A nanobody aimed at this GntR family transcriptional regulator from Lactobacillaceae faces a mixed chemical surface. The helices and loop of the site set acidic and basic side chains among polar and nonpolar ones, and a binder must pay for any water it strips from them. Every structure and binding effect here is a model prediction, and none is an experimental result.

The target sequence, possibly one domain of the protein, is: MTEAKYKKIEAILKQRIIDQTYPLNSLLPKEIELAAEFNTSRPTINHAIHNLVQQGFLEQCKRLGTIVKRNKITQEFTHVIQSYNQEMDDKD

The starting nanobody is: QVQLVESGGGLVQAEGSLRLSCLVSGDVSPYAPMGWYRQAPGKQREFVARIYGSGRTHYADSVRGRFTISKDNSKKTLYLQMGSLQPEDTAVYYCRLYSYGSYWGQGTQVTVSS

Backbone model:
């Protein structure tokens, strides 16, 4: 019944990206700061971040940190599936 | 249990200043971001300002240069210093804590008369 801790943190970080708590093209807080915020280990934070990178929301840059690349699920998904010159806005 | 209690709202004339306070109770990480939002009658709640655990700040364009967000961790209090107030700043102002979810205060009314 207890959801894995990294999944809960992933959901929280994703929501913060979507609602622009972490603005597009900004750096996320450092992993050590996030670990302290959530009272968890850095590997747990890294796992959550990795999943968001795989989903296209974040990009990790070793010297710079983690950057918010996208903040909309439906635009990213639609853009990949549809032609490169078409976008859908379905924020409803 | 976490509670947020805003204070410092009131009636002020245009070009005036107010300082809002938000007292945080409960076991809360000092690294959690906090912010201020506002809601005018008939409008959606909108972002005003945010402060991150690092001390970095972010402001809505409409308030940049006039409002200053700050936090005193020893007093568990979030502040919003509002200057050069205009009638358009009239709203209920809400404190927000970004923890494992979102916690909101009850709001404090700010009314700016012309």
């Amino acid at each position: 019944m207890t959801e894995a801790k990294y999944k809960k943190i992933e959901a929280i970080l994703k929501q913060r990206i979507i609602d622009q708590t972490y603005p597009l093209n900004s750096l996320l807080p450092k992993e050590i700061e996030l670990a302290a915020e959530f009272n968890t280990s850095r590997p747990t934070i890294n796992h959550a971040i990795h999943n968001l990178v795989q989903q296209g929301f974040l990009e990790q840059c070793k010297r710079l940190g983690t950057i918010v690349k996208r903040n909309k699920i439906t635009q990213e998904f639609t853009h990949v599936i549809q032609s490169y010159n078409q976008e859908m806005d379905d924020k409803d | 249990q976490v509670q947020l209690v805003e204070s410092g709202g009131g009636l002020v004339q245009a070009e005036g200043s107010l300082r809002l306070s938000c007292l945080v109770s409960g076991d809360v990480s000092p690294y959690a971001p906090m912010g201020w939002y506002r809601q005018a009658p008939g409008k959606q709640r909108e972002f005003v300002a945010r402060i991150y655990g690092s001390g970095r700040t972010h402001y809505a364009d409409s308030v940049r240069g006039r409002f200053t967000i700050s936090k005193d961790n020893s007093k568990k209090t979030l502040y919003l210093q509002m200057g050069s107030l205009q009638p358009e700043d009239t709203a209920v102002y809400y404190c927000r804590l970004y923890s494992y979810g979102s916690y909101w205060g009850q709001g404090t009314q700010v009314t700016v008369s012309s």

Numbering is sequential along each chain, without an antibody scheme. All changes are in the nanobody, and each mutant is compared with the parent, the best design so far. The first parent has no reliably modelled position on the target.

Mutant 1 pairs Ser29Tyr in CDR1 with Tyr98Gln in CDR3 and is predicted to be tolerated, faring about the same as the parent. One loop gains an aromatic ring and the other loses one, but neither design docks convincingly. The parent stays.

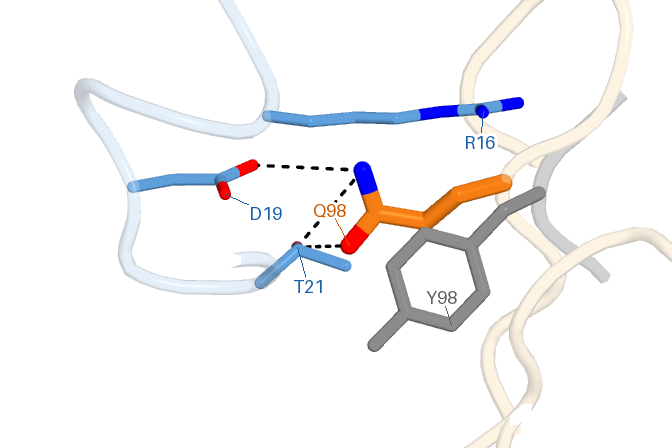
Tyr98Gln is shown with target Arg16, Asp19 and Thr21; in close-ups the old side chain is gray, the new one orange and the target's residues blue. Dashes in these pictures mark polar contacts in a single prediction; the discussion ignores those that don't recur across predictions.

Mutant 2, Arg50Ser with Tyr52Met, is predicted to be damaging and is dropped. CDR2 gives up a positive charge and an aromatic ring, both on side chains that can donate hydrogen bonds. With no dependable pose, contacts cannot explain the loss.

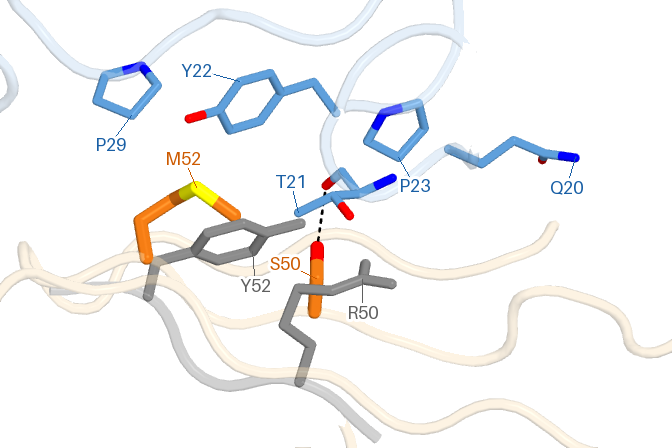
Arg50Ser and Tyr52Met are shown with target Gln20, Thr21, Tyr22 and Pro23.

Mutant 3 carries Arg50Lys and Tyr52Ala, which are predicted to destabilize the complex. Keeping the charge at position 50 is not enough when the ring at 52 is also removed. The pose remains uncertain, and the parent stays.

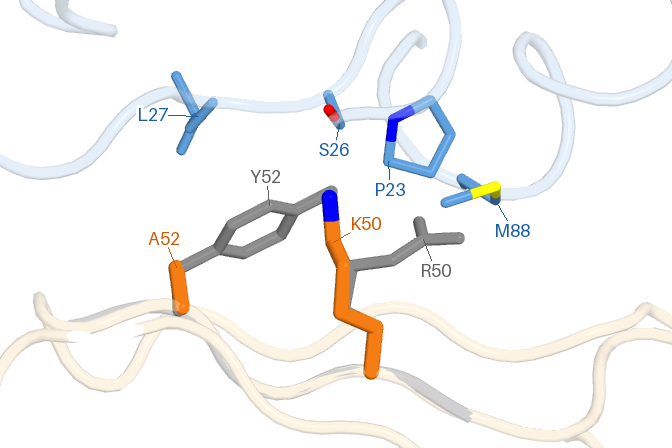
Arg50Lys and Tyr52Ala are shown with target Pro23, Ser26 and Leu27, the old binder laid onto the new pose.

In mutant 4, Ser29Tyr with Arg50Thr is predicted to be damaging. Tyr29 was part of a tolerated pair, so suspicion falls on the loss of the arginine, although no trustworthy pose confirms it. Neither change is kept.

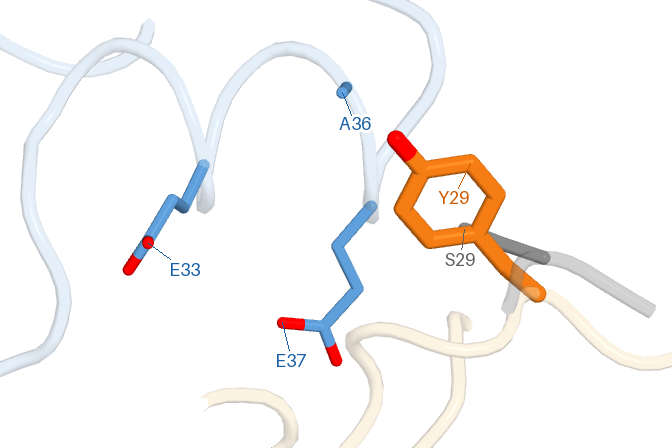
Ser29Tyr is shown with target Glu33, Ala36 and Glu37.

Mutant 5 combines Arg50Lys with Ser99Phe in CDR3 and is predicted to destabilize the complex. Lysine lacks arginine's flat array of hydrogen-bond donors, and phenylalanine is much bulkier than serine. Either could matter, but the placement is too uncertain to tell, and the parent stays.

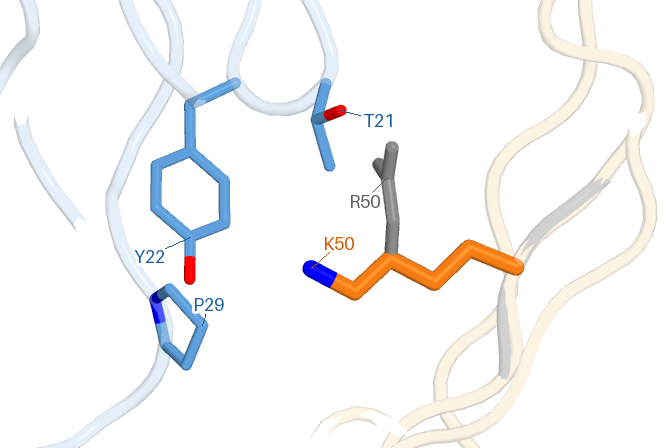
Arg50Lys is shown with target Thr21, Tyr22 and Pro29, the old binder laid onto the new pose.

For mutant 6, Tyr52Glu with Ser99Ala, the prediction is damaging. An acid replaces the CDR2 ring and CDR3 loses a hydroxyl, again without reliable contacts to interpret. Both changes are discarded.

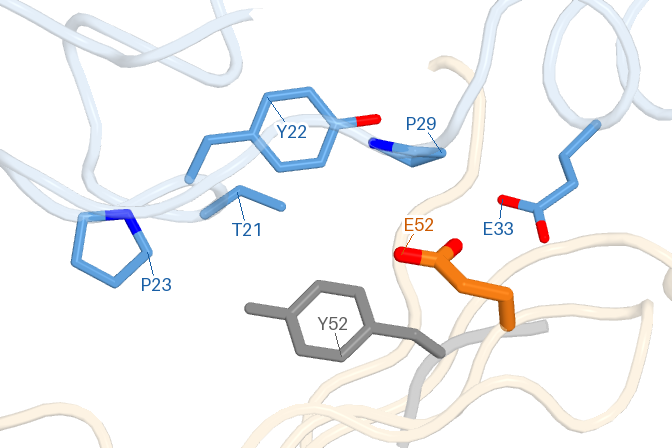
Tyr52Glu is shown with target Thr21, Tyr22, Pro23 and Glu33.

Mutant 7 introduces Ala32Lys in CDR1 and Ser54Glu in CDR2, a pair predicted to be advantageous. A credible pose now appears. Lys32 lies against the target's Glu37, a natural partner for a long, positive side chain. Glu54 rests on the target's Glu33, where like charges should repel, so its contact offers no simple explanation. Lysine is the more intuitive contributor, but the two are not separated, and both pass into the new parent.

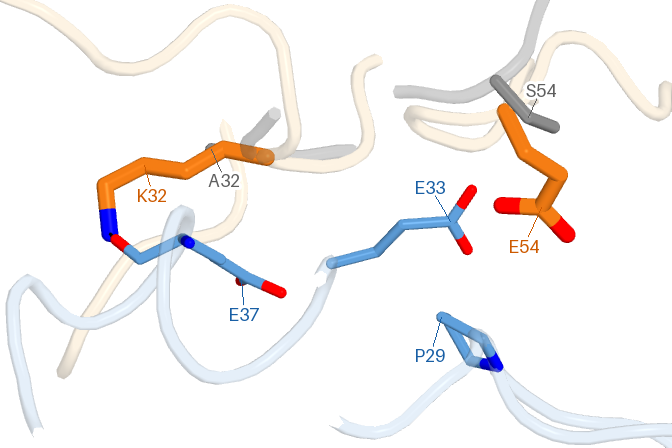
Ala32Lys and Ser54Glu are shown with target Pro29, Glu33 and Glu37.

Mutant 8, with Tyr31Pro and Arg50Thr, is predicted to be damaging. In the parent, Tyr31 of CDR1 covers the target's Ala36 and Glu37, while Arg50 leans on its Thr21. The mutant no longer docks reliably, perhaps because both replacements are shorter and proline also constrains the loop. The parent stays.

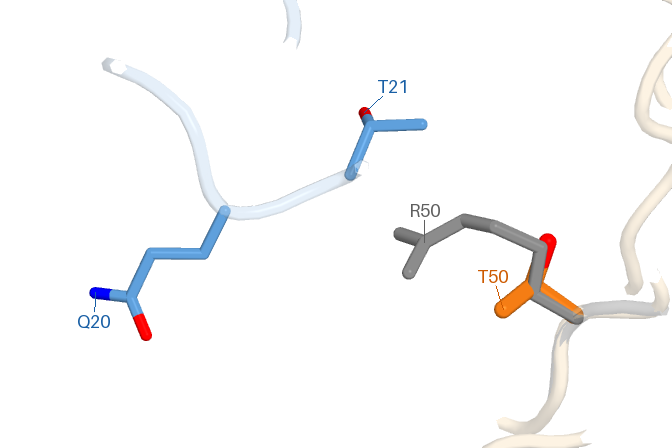
Arg50Thr is shown with target Gln20 and Thr21, the variant laid onto the earlier design's pose.

Mutant 9 joins Arg56Trp in CDR2 to Tyr100Asp in CDR3 and is predicted to destabilize the complex severely. Arg56 had hydrogen-bonded to the backbone of target Leu27, and Tyr100 had rested on target Ile12 and Phe38. A rigid indole may miss that backbone, and aspartate offers little nonpolar surface. The pose becomes uncertain and the pair is rejected.

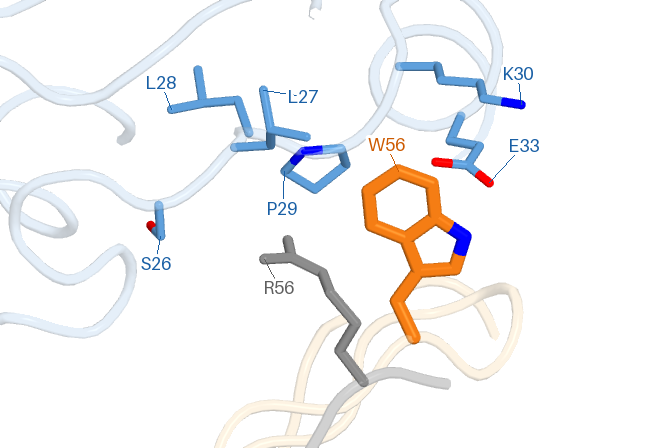
Arg56Trp is shown with target Ser26, Leu27, Leu28 and Pro29.

In mutant 10, Ser29Asp with Ser99Thr is predicted to be highly damaging. Ser29 sits against target Glu37, where an added acid could be repelled. Ser99 hydrogen-bonds through its backbone to target Arg16, and a branched side chain might disturb that geometry. No clear pose survives to check either idea, and the parent stays.

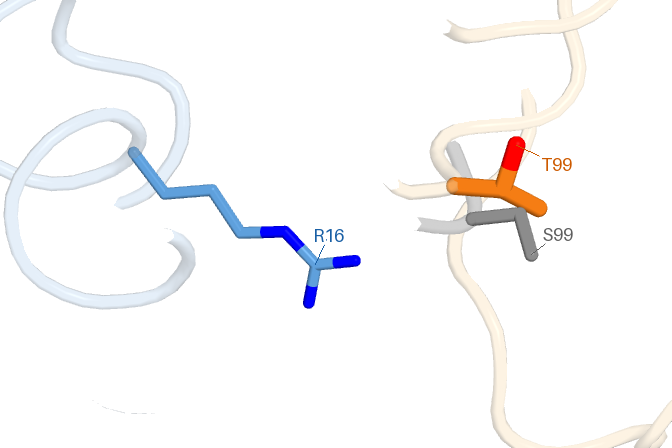
Ser99Thr is shown with target Arg16, the variant laid onto the earlier design's pose.

Mutant 11, Glu54Gly with Tyr98Phe, is predicted to destabilize the complex strongly. Glycine removes the repulsion with target Glu33, but also the packing there, and may loosen CDR2. Tyr98 touches target Thr21 and bonds to Arg16 through its backbone, both of which phenylalanine could in principle preserve. The old contacts do not readily explain why the pose is lost. Neither change is kept.

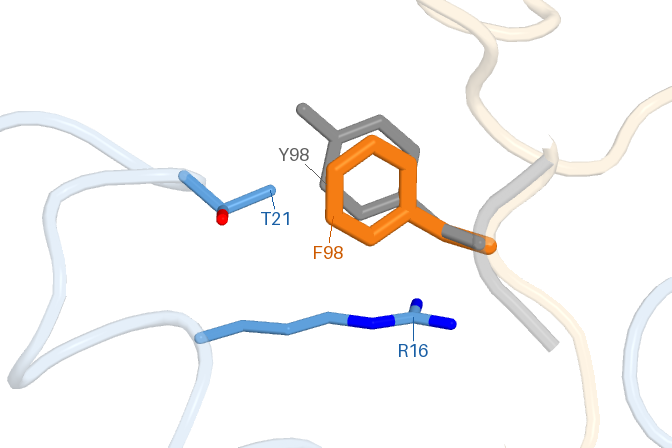
Tyr98Phe is shown with target Arg16 and Thr21, the variant laid onto the earlier design's pose.

Mutant 12 carries Tyr52Thr and Arg56Phe and is predicted to be very damaging. Tyr52 hydrogen-bonds to the backbone of target Thr21 and nestles against Thr21 and Tyr22, while Arg56 holds the backbone of target Leu27. Threonine probably lacks the reach, and phenylalanine's side chain has no donor. Docking becomes unreliable, and the parent stays.

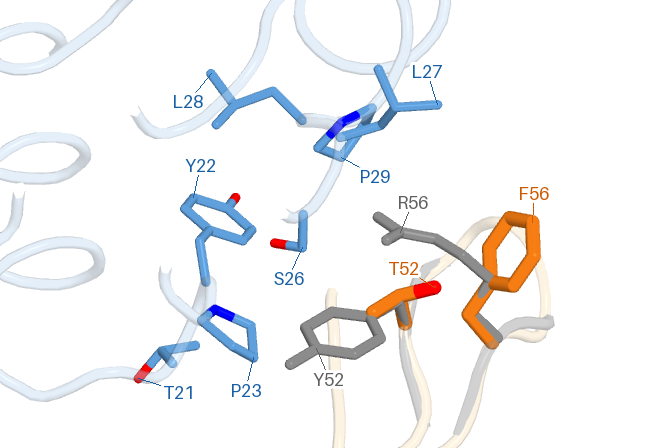
Tyr52Thr and Arg56Phe are shown with target Thr21, Tyr22 and Leu27, the variant laid onto the earlier design's pose.

With Tyr52Arg and Tyr98Arg, mutant 13 is predicted to destabilize the complex greatly. Both rings flanking target Thr21 give way to flexible cations, and the pose dissolves. Lost packing may contribute, as may a positive charge at 98 near target Arg16. The pair is dropped.

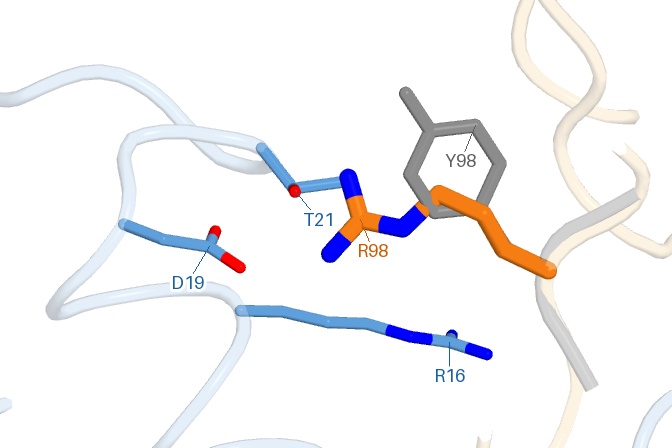
Tyr98Arg is shown with target Arg16, Asp19 and Thr21, the variant laid onto the earlier design's pose.

Mutant 14 pairs Tyr98His with Tyr100Asp and is predicted to stabilize the complex. His98 keeps the backbone bond to target Arg16 and the contact with Thr21. Asp100 still meets target Ile12 but loses Phe38, and elsewhere Lys32 gains a salt bridge to target Glu37. A small shift in the fit may underlie the gain, though neither change can claim it alone. Asp100 is evidently acceptable here, which points to Arg56Trp as the likelier problem in mutant 9. This mutant becomes the parent.

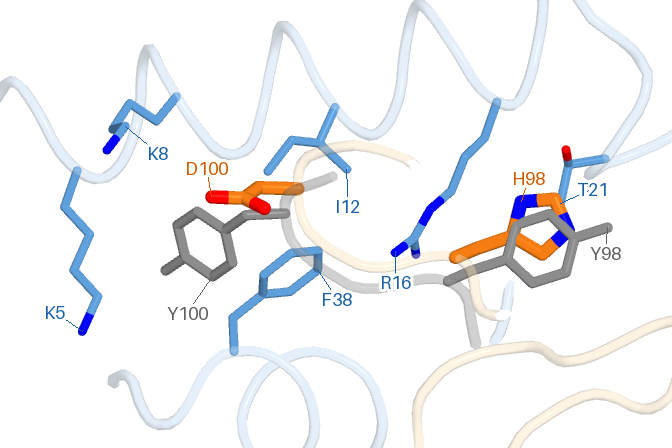
Tyr98His and Tyr100Asp are shown with target Ile12, Arg16, Thr21 and Phe38.

Mutant 15, Arg96Leu with Asp100Asn in CDR3, is predicted to be severely damaging. Leucine cannot make the salt bridge that Arg96 forms with target Asp19, and asparagine neutralizes the residue lying on target Ile12. The pose is no longer dependable, and either change could be responsible. The parent stays.

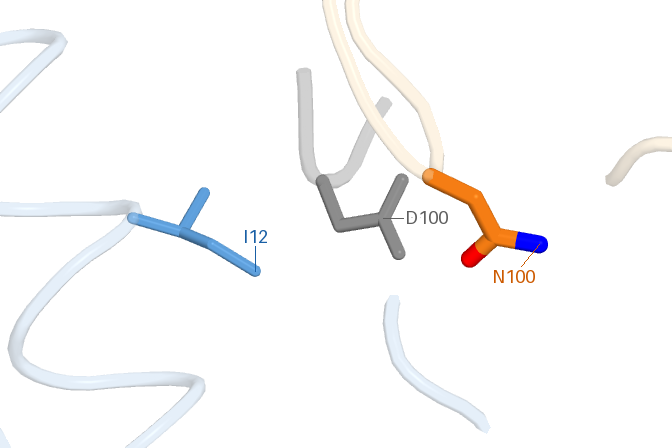
Asp100Asn is shown with target Ile12, the variant laid onto the earlier design's pose.

Mutant 16 combines Tyr31Arg with Arg96His and is predicted to be strongly advantageous. Arg31 covers target Ala36 and Glu37 as tyrosine did, and its charge plausibly suits this acidic stretch, although it forms no salt bridge. His96 gives up the bridge to target Asp19 and only grazes Thr21, so losing that bridge cannot by itself explain mutant 15. His98 leaves Thr21 to lie against target Arg16, gaining a side-chain hydrogen bond there, while Asp100 leaves Ile12. The gain may come from this rearrangement, the new CDR1 charge or both. Both changes are kept.

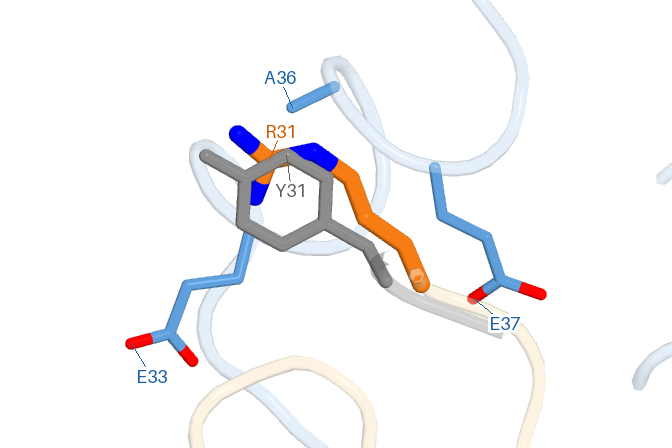
Tyr31Arg is shown with target Glu33, Ala36 and Glu37.

Mutant 16 is the best design overall, carrying Tyr31Arg, Ala32Lys, Ser54Glu, Arg96His, Tyr98His and Tyr100Asp. It is predicted to be far better than the start, with moderate confidence in the modelled interface.

Its sequence is: QVQLVESGGGLVQAEGSLRLSCLVSGDVSPRKPMGWYRQAPGKQREFVARIYGEGRTHYADSVRGRFTISKDNSKKTLYLQMGSLQPEDTAVYYCHLHSDGSYWGQGTQVTVSS

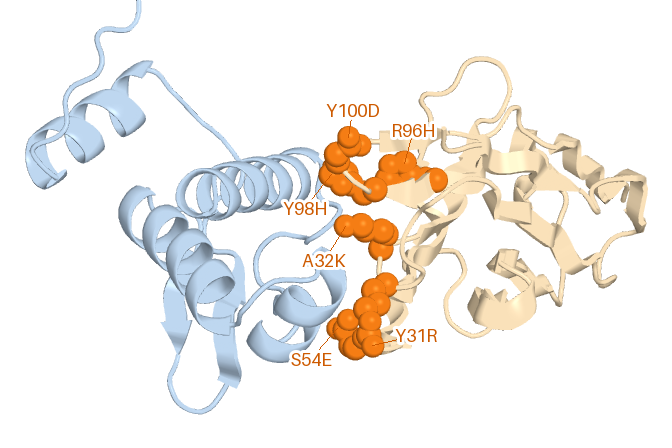
The final complex is shown with the target pale blue, the binder pale orange and side chains that differ from the start as orange spheres.

The predictions favor a binder that engages three parts of this target, though paired changes leave each position's share uncertain. At target Ala36 and Glu37, they favor long, positive side chains at binder positions 31 and 32, with Lys32 forming the salt bridge. Proline at 31 and aspartate at 29 appear only in disfavored mutants.

Along the target loop, they favor CDR2 side chains able to hydrogen-bond to backbone: Arg50 to Gln20 and Thr21, Tyr52 to Thr21, and Arg56 to Leu27. Every mutant replacing one of these binder residues is predicted to be worse, even with lysine at 50. The binder's Tyr52 and His58 add packing on target Tyr22 and Pro23, respectively, and its Glu54 lies on Pro29 and Glu33 despite the like charge.

Around target Arg16, the predictions favor a compact polar ring at binder position 98 and serine at 99, both bonding through their backbones, with the binder's Pro33 packed alongside. Replacing Ser99, or placing arginine or phenylalanine at 98, is best avoided on this evidence. The salt bridge to target Asp19 and the packing on Ile12 and Phe38 appear dispensable, since the best design does without them.